The target is a translation elongation factor-like protein.

Target sequence: MAPDQPIGKITHFYSHLGVGIIALTTSLKVGDSIHVKGHTTDFTQEVKSLQLNHQDVNAGKKGDEIGVKLDQKVRHGDTVSLVTA

Starting minibinder sequence: MSKAEKLRELLKELKKELKKLKKENPEPSPEVGAFQGDISNIIKDVELYIKYGGKEVFRIDALDDIKDALKVAKKISKKIEKVLKKIYKVLEQ

Structure prediction before any mutation:
Amino acid sequence: MAPDQPIGKITHFYSHLGVGIIALTTSLKVGDSIHVKGHTTDFTQEVKSLQLNHQDVNAGKKGDEIGVKLDQKVRHGDTVSLVTA
Amino acid sequence: MSKAEKLRELLKELKKELKKLKKENPEPSPEVGAFQGDISNIIKDVELYIKYGGKEVFRIDALDDIKDALKVAKKISKKIEKVLKKIYKVLEQ
Repeated sequence: MAPDQPIGKITHFYSHLGVGIIALTTSLKVGDSIHVKGHTTDFTQEVKSLQLNHQDVNAGKKGDEIGVKLDQKVRHGDTVSLVTA
Repeated sequence: MSKAEKLRELLKELKKELKKLKKENPEPSPEVGAFQGDISNIIKDVELYIKYGGKEVFRIDALDDIKDALKVAKKISKKIEKVLKKIYKVLEQ
């Protein structure tokens, strides 16, 4: 199987809301599975909702700073990859 | 000096110390690397707090994130520990 495809990096985490901001380098959509990895961060989850400009959207594209509800704490600079297959 | 002005000065110092920590630790241990990321999150929390006029949600995030970072700050950077304590005190009022 091909390795996971990088899709962006975490730029912030709103710890009260559990929302991480991803600076996207490629597309991401609701239903995708993502892998978030950093120095102590390593987990996979499904994307159940996306927000852009405080509004629910079904997808984000390259150049967006997209909000994702995350199951675990993330930190600035953590890498985000799309889980393929 | 206003709360926002105090926080801006403290953030300037925190950013300087974070840059220094990263320069001194280009391939950090997991703990030090996570700490660097924690400080970046805190900087953004406080910047958002200032930007949105002291909105409570950003204050809560900043206080919680600082409290967690302080658990390890002394053994990683005493200078960052000191700045974090000052920021915490300003945010407490």

All structures and effects on binding described here are computed predictions, and none has been measured in a laboratory.

## Candidate 1: D61E

What happens when D61E lengthens the binder's Asp61, a helix 3 residue that hydrogen-bonds to the backbone of target Ser15 and His16 and to the Ser15 side chain?

The modelled interaction gets weaker, so the starting design remains the template, the best design so far and the basis for the next candidate. Glu61 keeps those bonds, but binder Asp38 loses its salt bridge to target Lys73, and bonds to the backbone of target Val74 and Arg75 disappear. The longer side chain may shift the binder at helix 2's expense.

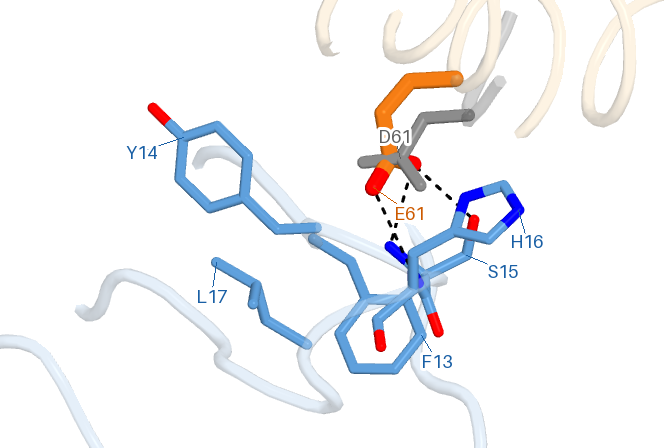
D61E beside target Tyr14, Ser15 and His16, with the old side chain gray, the new one orange and target residues blue. Dashes in these pictures mark polar contacts in a single prediction; the discussion ignores those that don't recur across predictions.

## Candidate 2: A34W

Binder Ala34, on helix 2, rests against target Thr40 and Arg75 and makes a backbone hydrogen bond with the latter. What does A34W do?

It makes the modelled interaction much weaker, and no reliable bound arrangement emerges. Tryptophan is probably too bulky for the space beside these target loops.

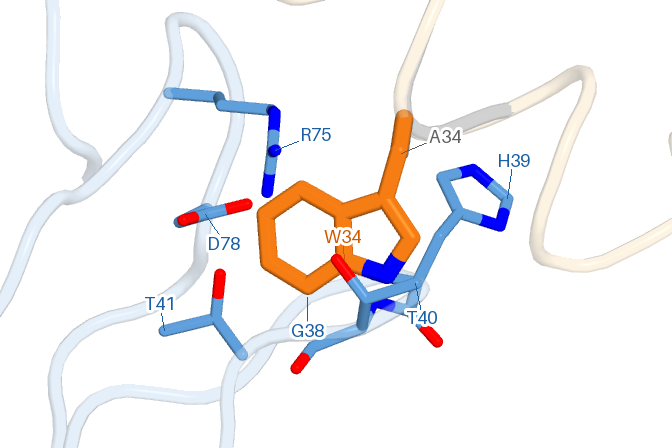
A34W overlaid on the template's pose, near target His39, Thr40 and Arg75.

## Candidate 3: D45K

How does D45K fare, reversing the charge of the binder's Asp45, which hydrogen-bonds from helix 2 to target His12?

The modelled interaction becomes far weaker, with the binder's placement uncertain. Aspartate can accept a hydrogen bond from histidine, whereas a charged lysine side chain cannot, which may explain the loss.

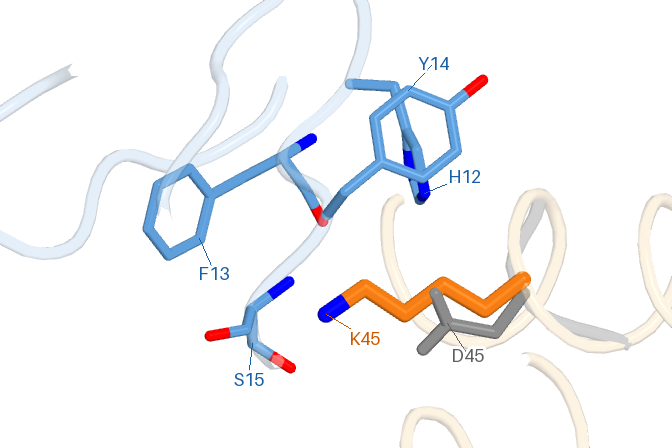
D45K overlaid on the template's pose, near target His12, Phe13 and Tyr14.

## Candidate 4: D38Q+N41D+D61I

Binder Asp38 forms salt bridges with target Lys73 and Arg75, binder Asn41 bonds to the backbone of target Val74 and His76, and binder Asp61 holds target Ser15 and His16. What follows from D38Q+N41D+D61I?

A much weaker modelled interaction follows, without a dependable pose. Gln38 lacks the charge, Asp41 the hydrogen-bond donor and Ile61 any polar side-chain group. Each could hurt, but their effects cannot be separated.

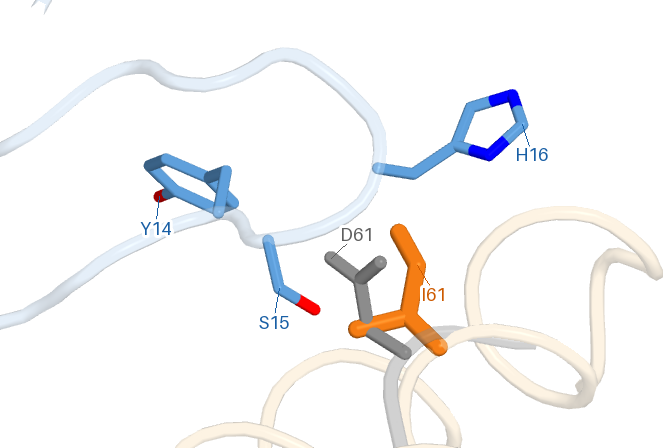
D61I overlaid on the template's pose, beside target Tyr14, Ser15 and His16.

## Candidate 5: P28Y+G37Q+D61Q

The binder's loop residue Pro28 leans on target His39, its helix 2 residue Gly37 grazes target Arg75 and His76, and its Asp61 bonds to target Ser15 and His16. What does P28Y+G37Q+D61Q bring?

The modelled interaction weakens sharply, and the binder cannot be placed with confidence. Added bulk at 28 or 37 could be responsible, as could the lost charge at 61.

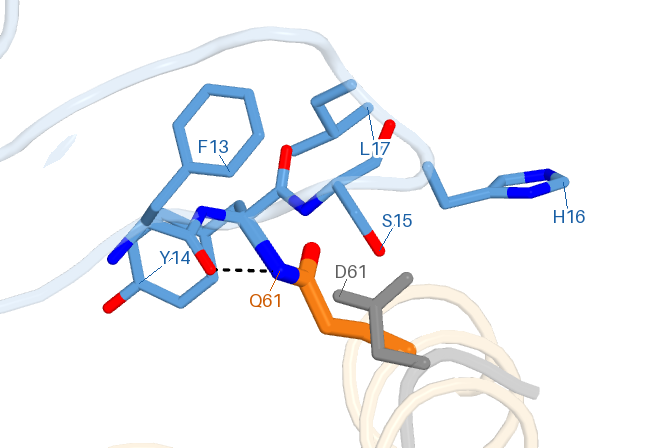
D61Q beside target Tyr14, Ser15 and His16.

## Candidate 6: D61S

What if D61S puts a small hydroxyl side chain where binder Asp61 bonds to target Ser15 and His16?

The predicted interaction is far weaker and the docking unresolved. Serine is short and neutral, so it probably cannot replace a carboxylate's hold on the loop's backbone NH groups.

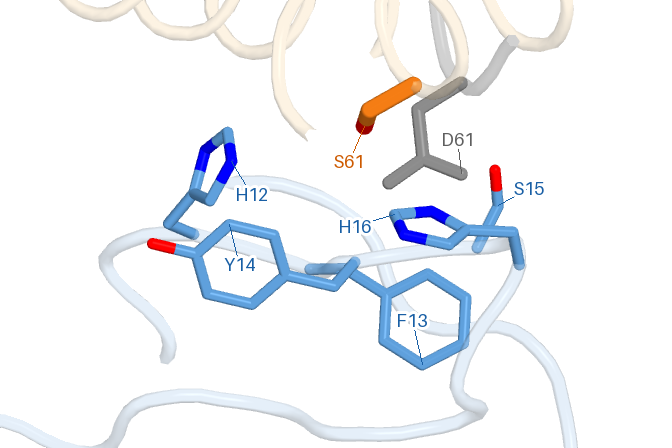
D61S with the target stretch from His12 to His16.

## Candidate 7: D45P

How does D45P affect the binder, whose Asp45 hydrogen-bonds to target His12?

It greatly weakens the modelled interaction, leaving no trustworthy complex. Proline cannot make that side-chain bond and may also kink helix 2.

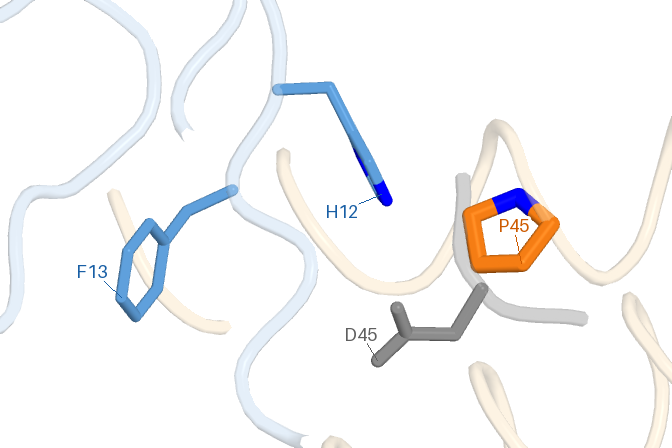
D45P beside target His12 and Phe13.

## Candidate 8: D61Y

What comes of D61Y, which sets an aromatic ring where binder Asp61 meets target Ser15 and His16?

The modelled interaction is much weaker, with no clear binding pose. Since small serine and large tyrosine both do badly, the missing carboxylate is a likelier common cause than size.

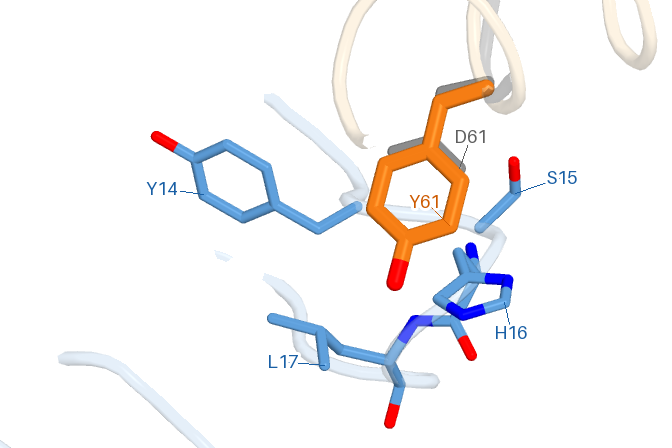
D61Y overlaid on the template's pose, near target Tyr14, Ser15, His16 and Leu17.

## Candidate 9: A34K

What happens when A34K replaces binder Ala34, which lies against target Thr40 and Arg75, with a long, positive side chain?

The modelled interaction gets weaker, and the starting design is still the template. Lys34 touches both residues but brings its charge close to Arg75. That repulsion probably outweighs new salt bridges from binder Asp65 and Asp68 to target Lys73. Binder Asp61 also loses its bond to the side chain of target Ser15.

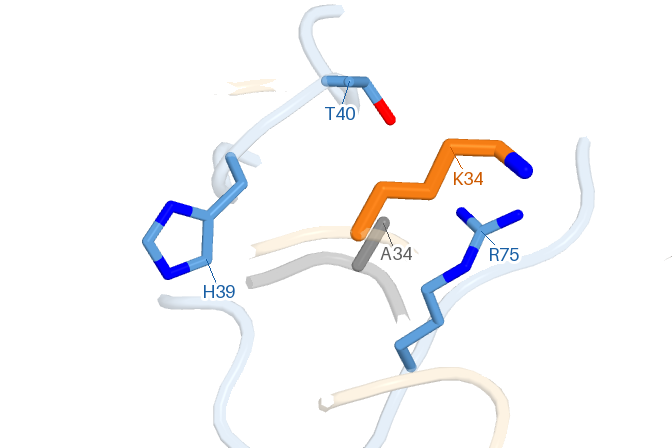
A34K beside target His39, Thr40 and Arg75.

## Candidate 10: V57F

Binder Val57, on helix 3, sits against target His16. What is the effect of V57F?

The modelled interaction gets stronger, and V57F enters the template. Phe57 lies against target Tyr14 and Leu17 instead, where its ring likely buries more hydrophobic surface.

The binder's helix 2 adjusts too. Its Asn41 leaves the backbone of target Val74 and His76 for target His12 and the Phe13 backbone, its Leu48 reaches His12, and its Ala34 loses the backbone bond with target Arg75.

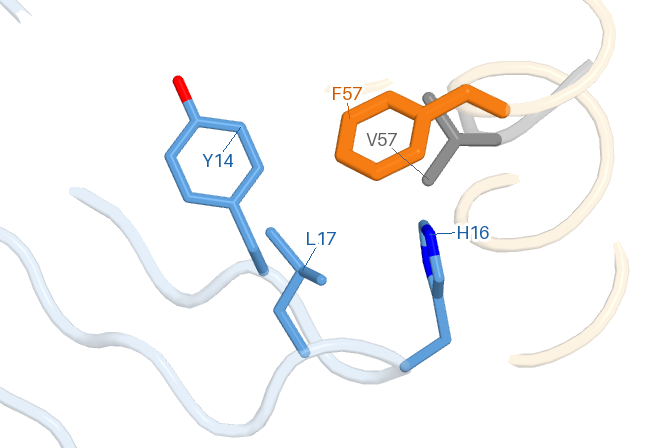
V57F among target Tyr14, His16 and Leu17.

## Candidate 11: A34D

Binder Ala34 still contacts target Thr40 and Arg75. How does A34D fare?

It strengthens the modelled interaction and joins V57F in the template. Asp34 keeps both contacts, forms a salt bridge with Arg75, and hydrogen-bonds to the side chain and backbone of Thr40. Taken with the tryptophan and lysine results, this suggests a site suited to a compact, negative residue.

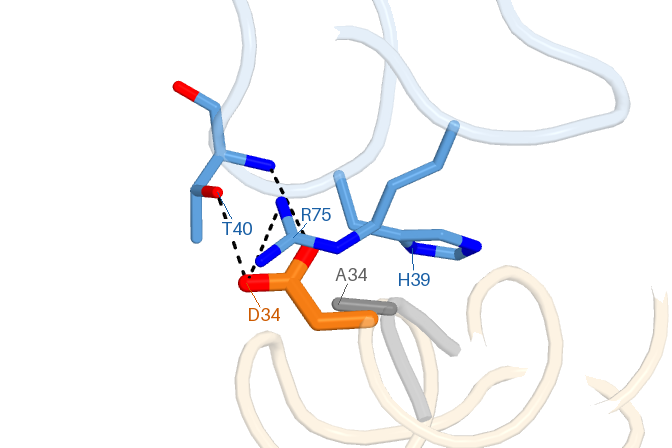
A34D beside target His39, Thr40 and Arg75.

## Candidate 12: S40I

What does S40I do on helix 2, where binder Ser40 touches target His76?

The modelled interaction stays about the same, so the template keeps serine. Ile40 also touches His76, while binder Pro28 and Leu48 lose contact with target His39 and His12, respectively. Extra hydrophobic bulk seems to offer no net benefit here.

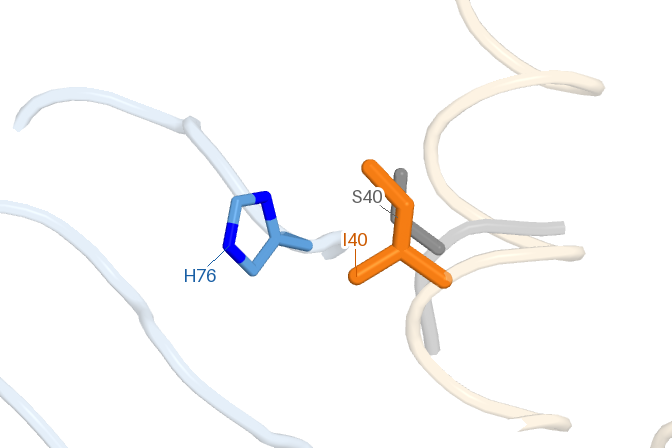
S40I beside target His76.

## Candidate 13: I60Y+D61E+D68E

On the binder's helix 3, Ile60 rests on target His16, Asp61 bonds to target Ser15 and His16, and Asp68 has no consistent partner on the target. What results from I60Y+D61E+D68E?

A stronger modelled interaction results, and all three mutations pass into the template. Tyr60 only brushes His16, and Glu68 makes no lasting contact. Glu61 retains the backbone bonds and the bond to the His16 side chain, drops the one to the Ser15 side chain, and lies against target Tyr14 and His16. Binder Phe58 loses contact with Tyr14.

D61E alone was unfavorable in the starting design, so its effect may depend on its surroundings, or the other mutations may compensate. The contacts do not settle which.

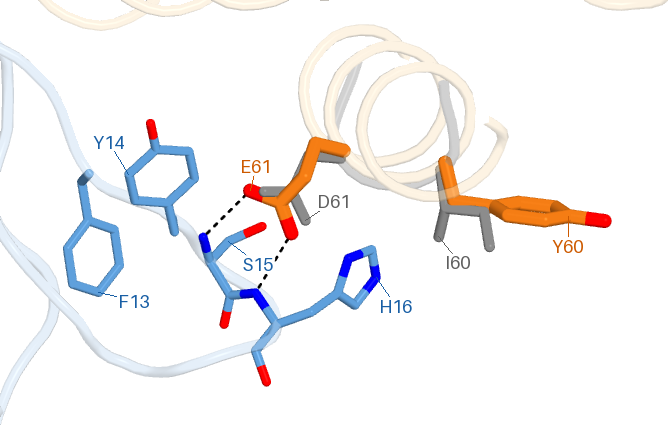
D61E and I60Y beside target Tyr14, Ser15 and His16.

## Candidate 14: P30T+L48F+F57W

Binder Pro30, early in helix 2, skims target His39 and Thr40. Binder Leu48 touches target Tyr14, and binder Phe57 covers target Tyr14 and Leu17. How does P30T+L48F+F57W compare with the template?

Its modelled interaction is far weaker. Thr30 settles on His39, Phe48 adds target His12, Trp57 adds target His16, and binder Glu61 gains a bond to target Ser15. However, binder Asp34 no longer nestles against Thr40, and binder Asp65 loses its bond to Ser15. The larger rings may disturb the fit, though no single mutation can be blamed.

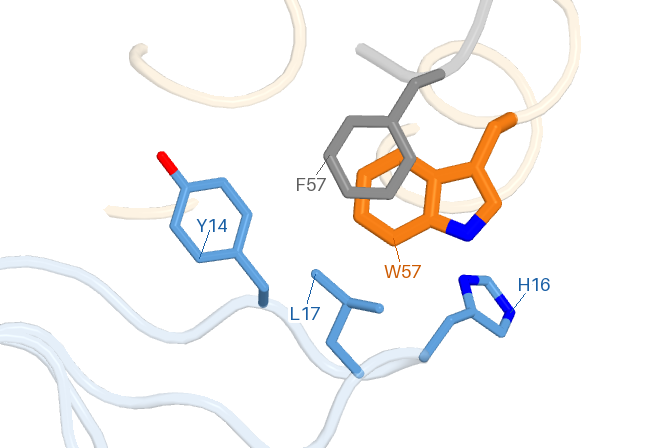
F57W among target Tyr14, His16 and Leu17.

## Candidate 15: D45K

What does D45K do in the current template, where binder Asp45 still hydrogen-bonds to target His12?

Once more, the modelled interaction gets much weaker. Lys45 bonds to the backbone of target Phe13 instead, while binder Asn41 and Asp65 lose their bonds to target His12 and Ser15, respectively. Every replacement tried at 45 removes its link to His12, suggesting that this link is an anchor.

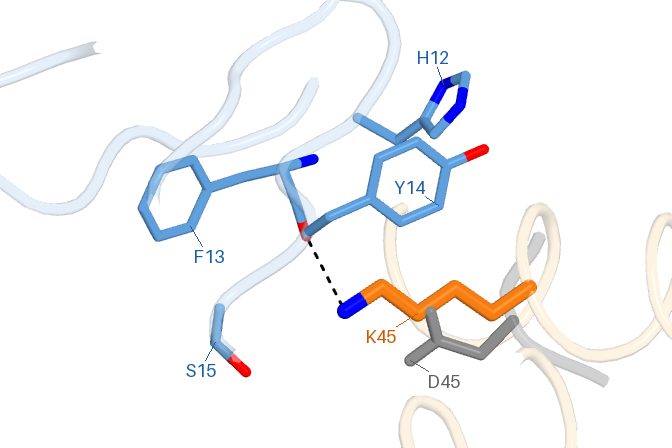
D45K beside target His12, Phe13, Tyr14 and Ser15.

## Candidate 16: K44D

Binder Lys44, on helix 2, lies against target His12. What happens with K44D?

The modelled interaction weakens, so the template keeps lysine. Asp44 still touches His12 and even gains a hydrogen bond to target His76, so the contacts do not explain the result. Another acid beside binder Asp45 might cause local repulsion.

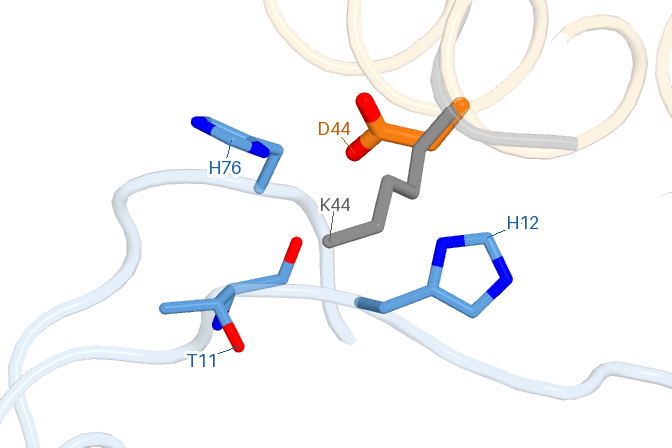
K44D near target Thr11, His12 and His76.

## The resulting design

Which design comes out best? Candidate 13 does, carrying A34D+V57F+I60Y+D61E+D68E relative to the start. Its modelled interaction is far stronger than the starting design's, and its interface is predicted with confidence.

Final sequence: MSKAEKLRELLKELKKELKKLKKENPEPSPEVGDFQGDISNIIKDVELYIKYGGKEFFRYEALDDIKEALKVAKKISKKIEKVLKKIYKVLEQ

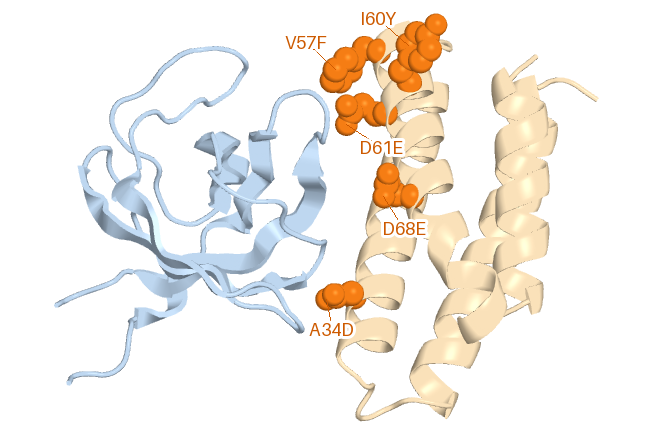
The final complex, with the target pale blue, the binder pale orange and side chains that differ from the start as orange spheres.

## What the target wants

What do the predictions favor in a binder? On helix 2, they favor compact acids: Asp34 facing target Thr40 and Arg75, and Asp45 facing target His12. Binder Asp38 pairs with target Lys73 and Arg75, and binder Asn41 bonds to target His12 and Phe13, though neither was mutated alone. Lysine is preferred to aspartate at binder position 44, while position 40 accepts serine or isoleucine.

On helix 3, they favor Phe57 against target Tyr14 and Leu17, and a carboxylate at 61 for the backbone of target Ser15 and His16, with the better length perhaps depending on context. Binder Asp64 and Asp65 add hydrogen bonds to the same loop.

The predictions discourage a large ring or positive charge at binder position 34, lysine or proline at 45, neutral residues at 61, and the combination P30T+L48F+F57W. They also suggest judging any new contact together with what is lost elsewhere in the interface.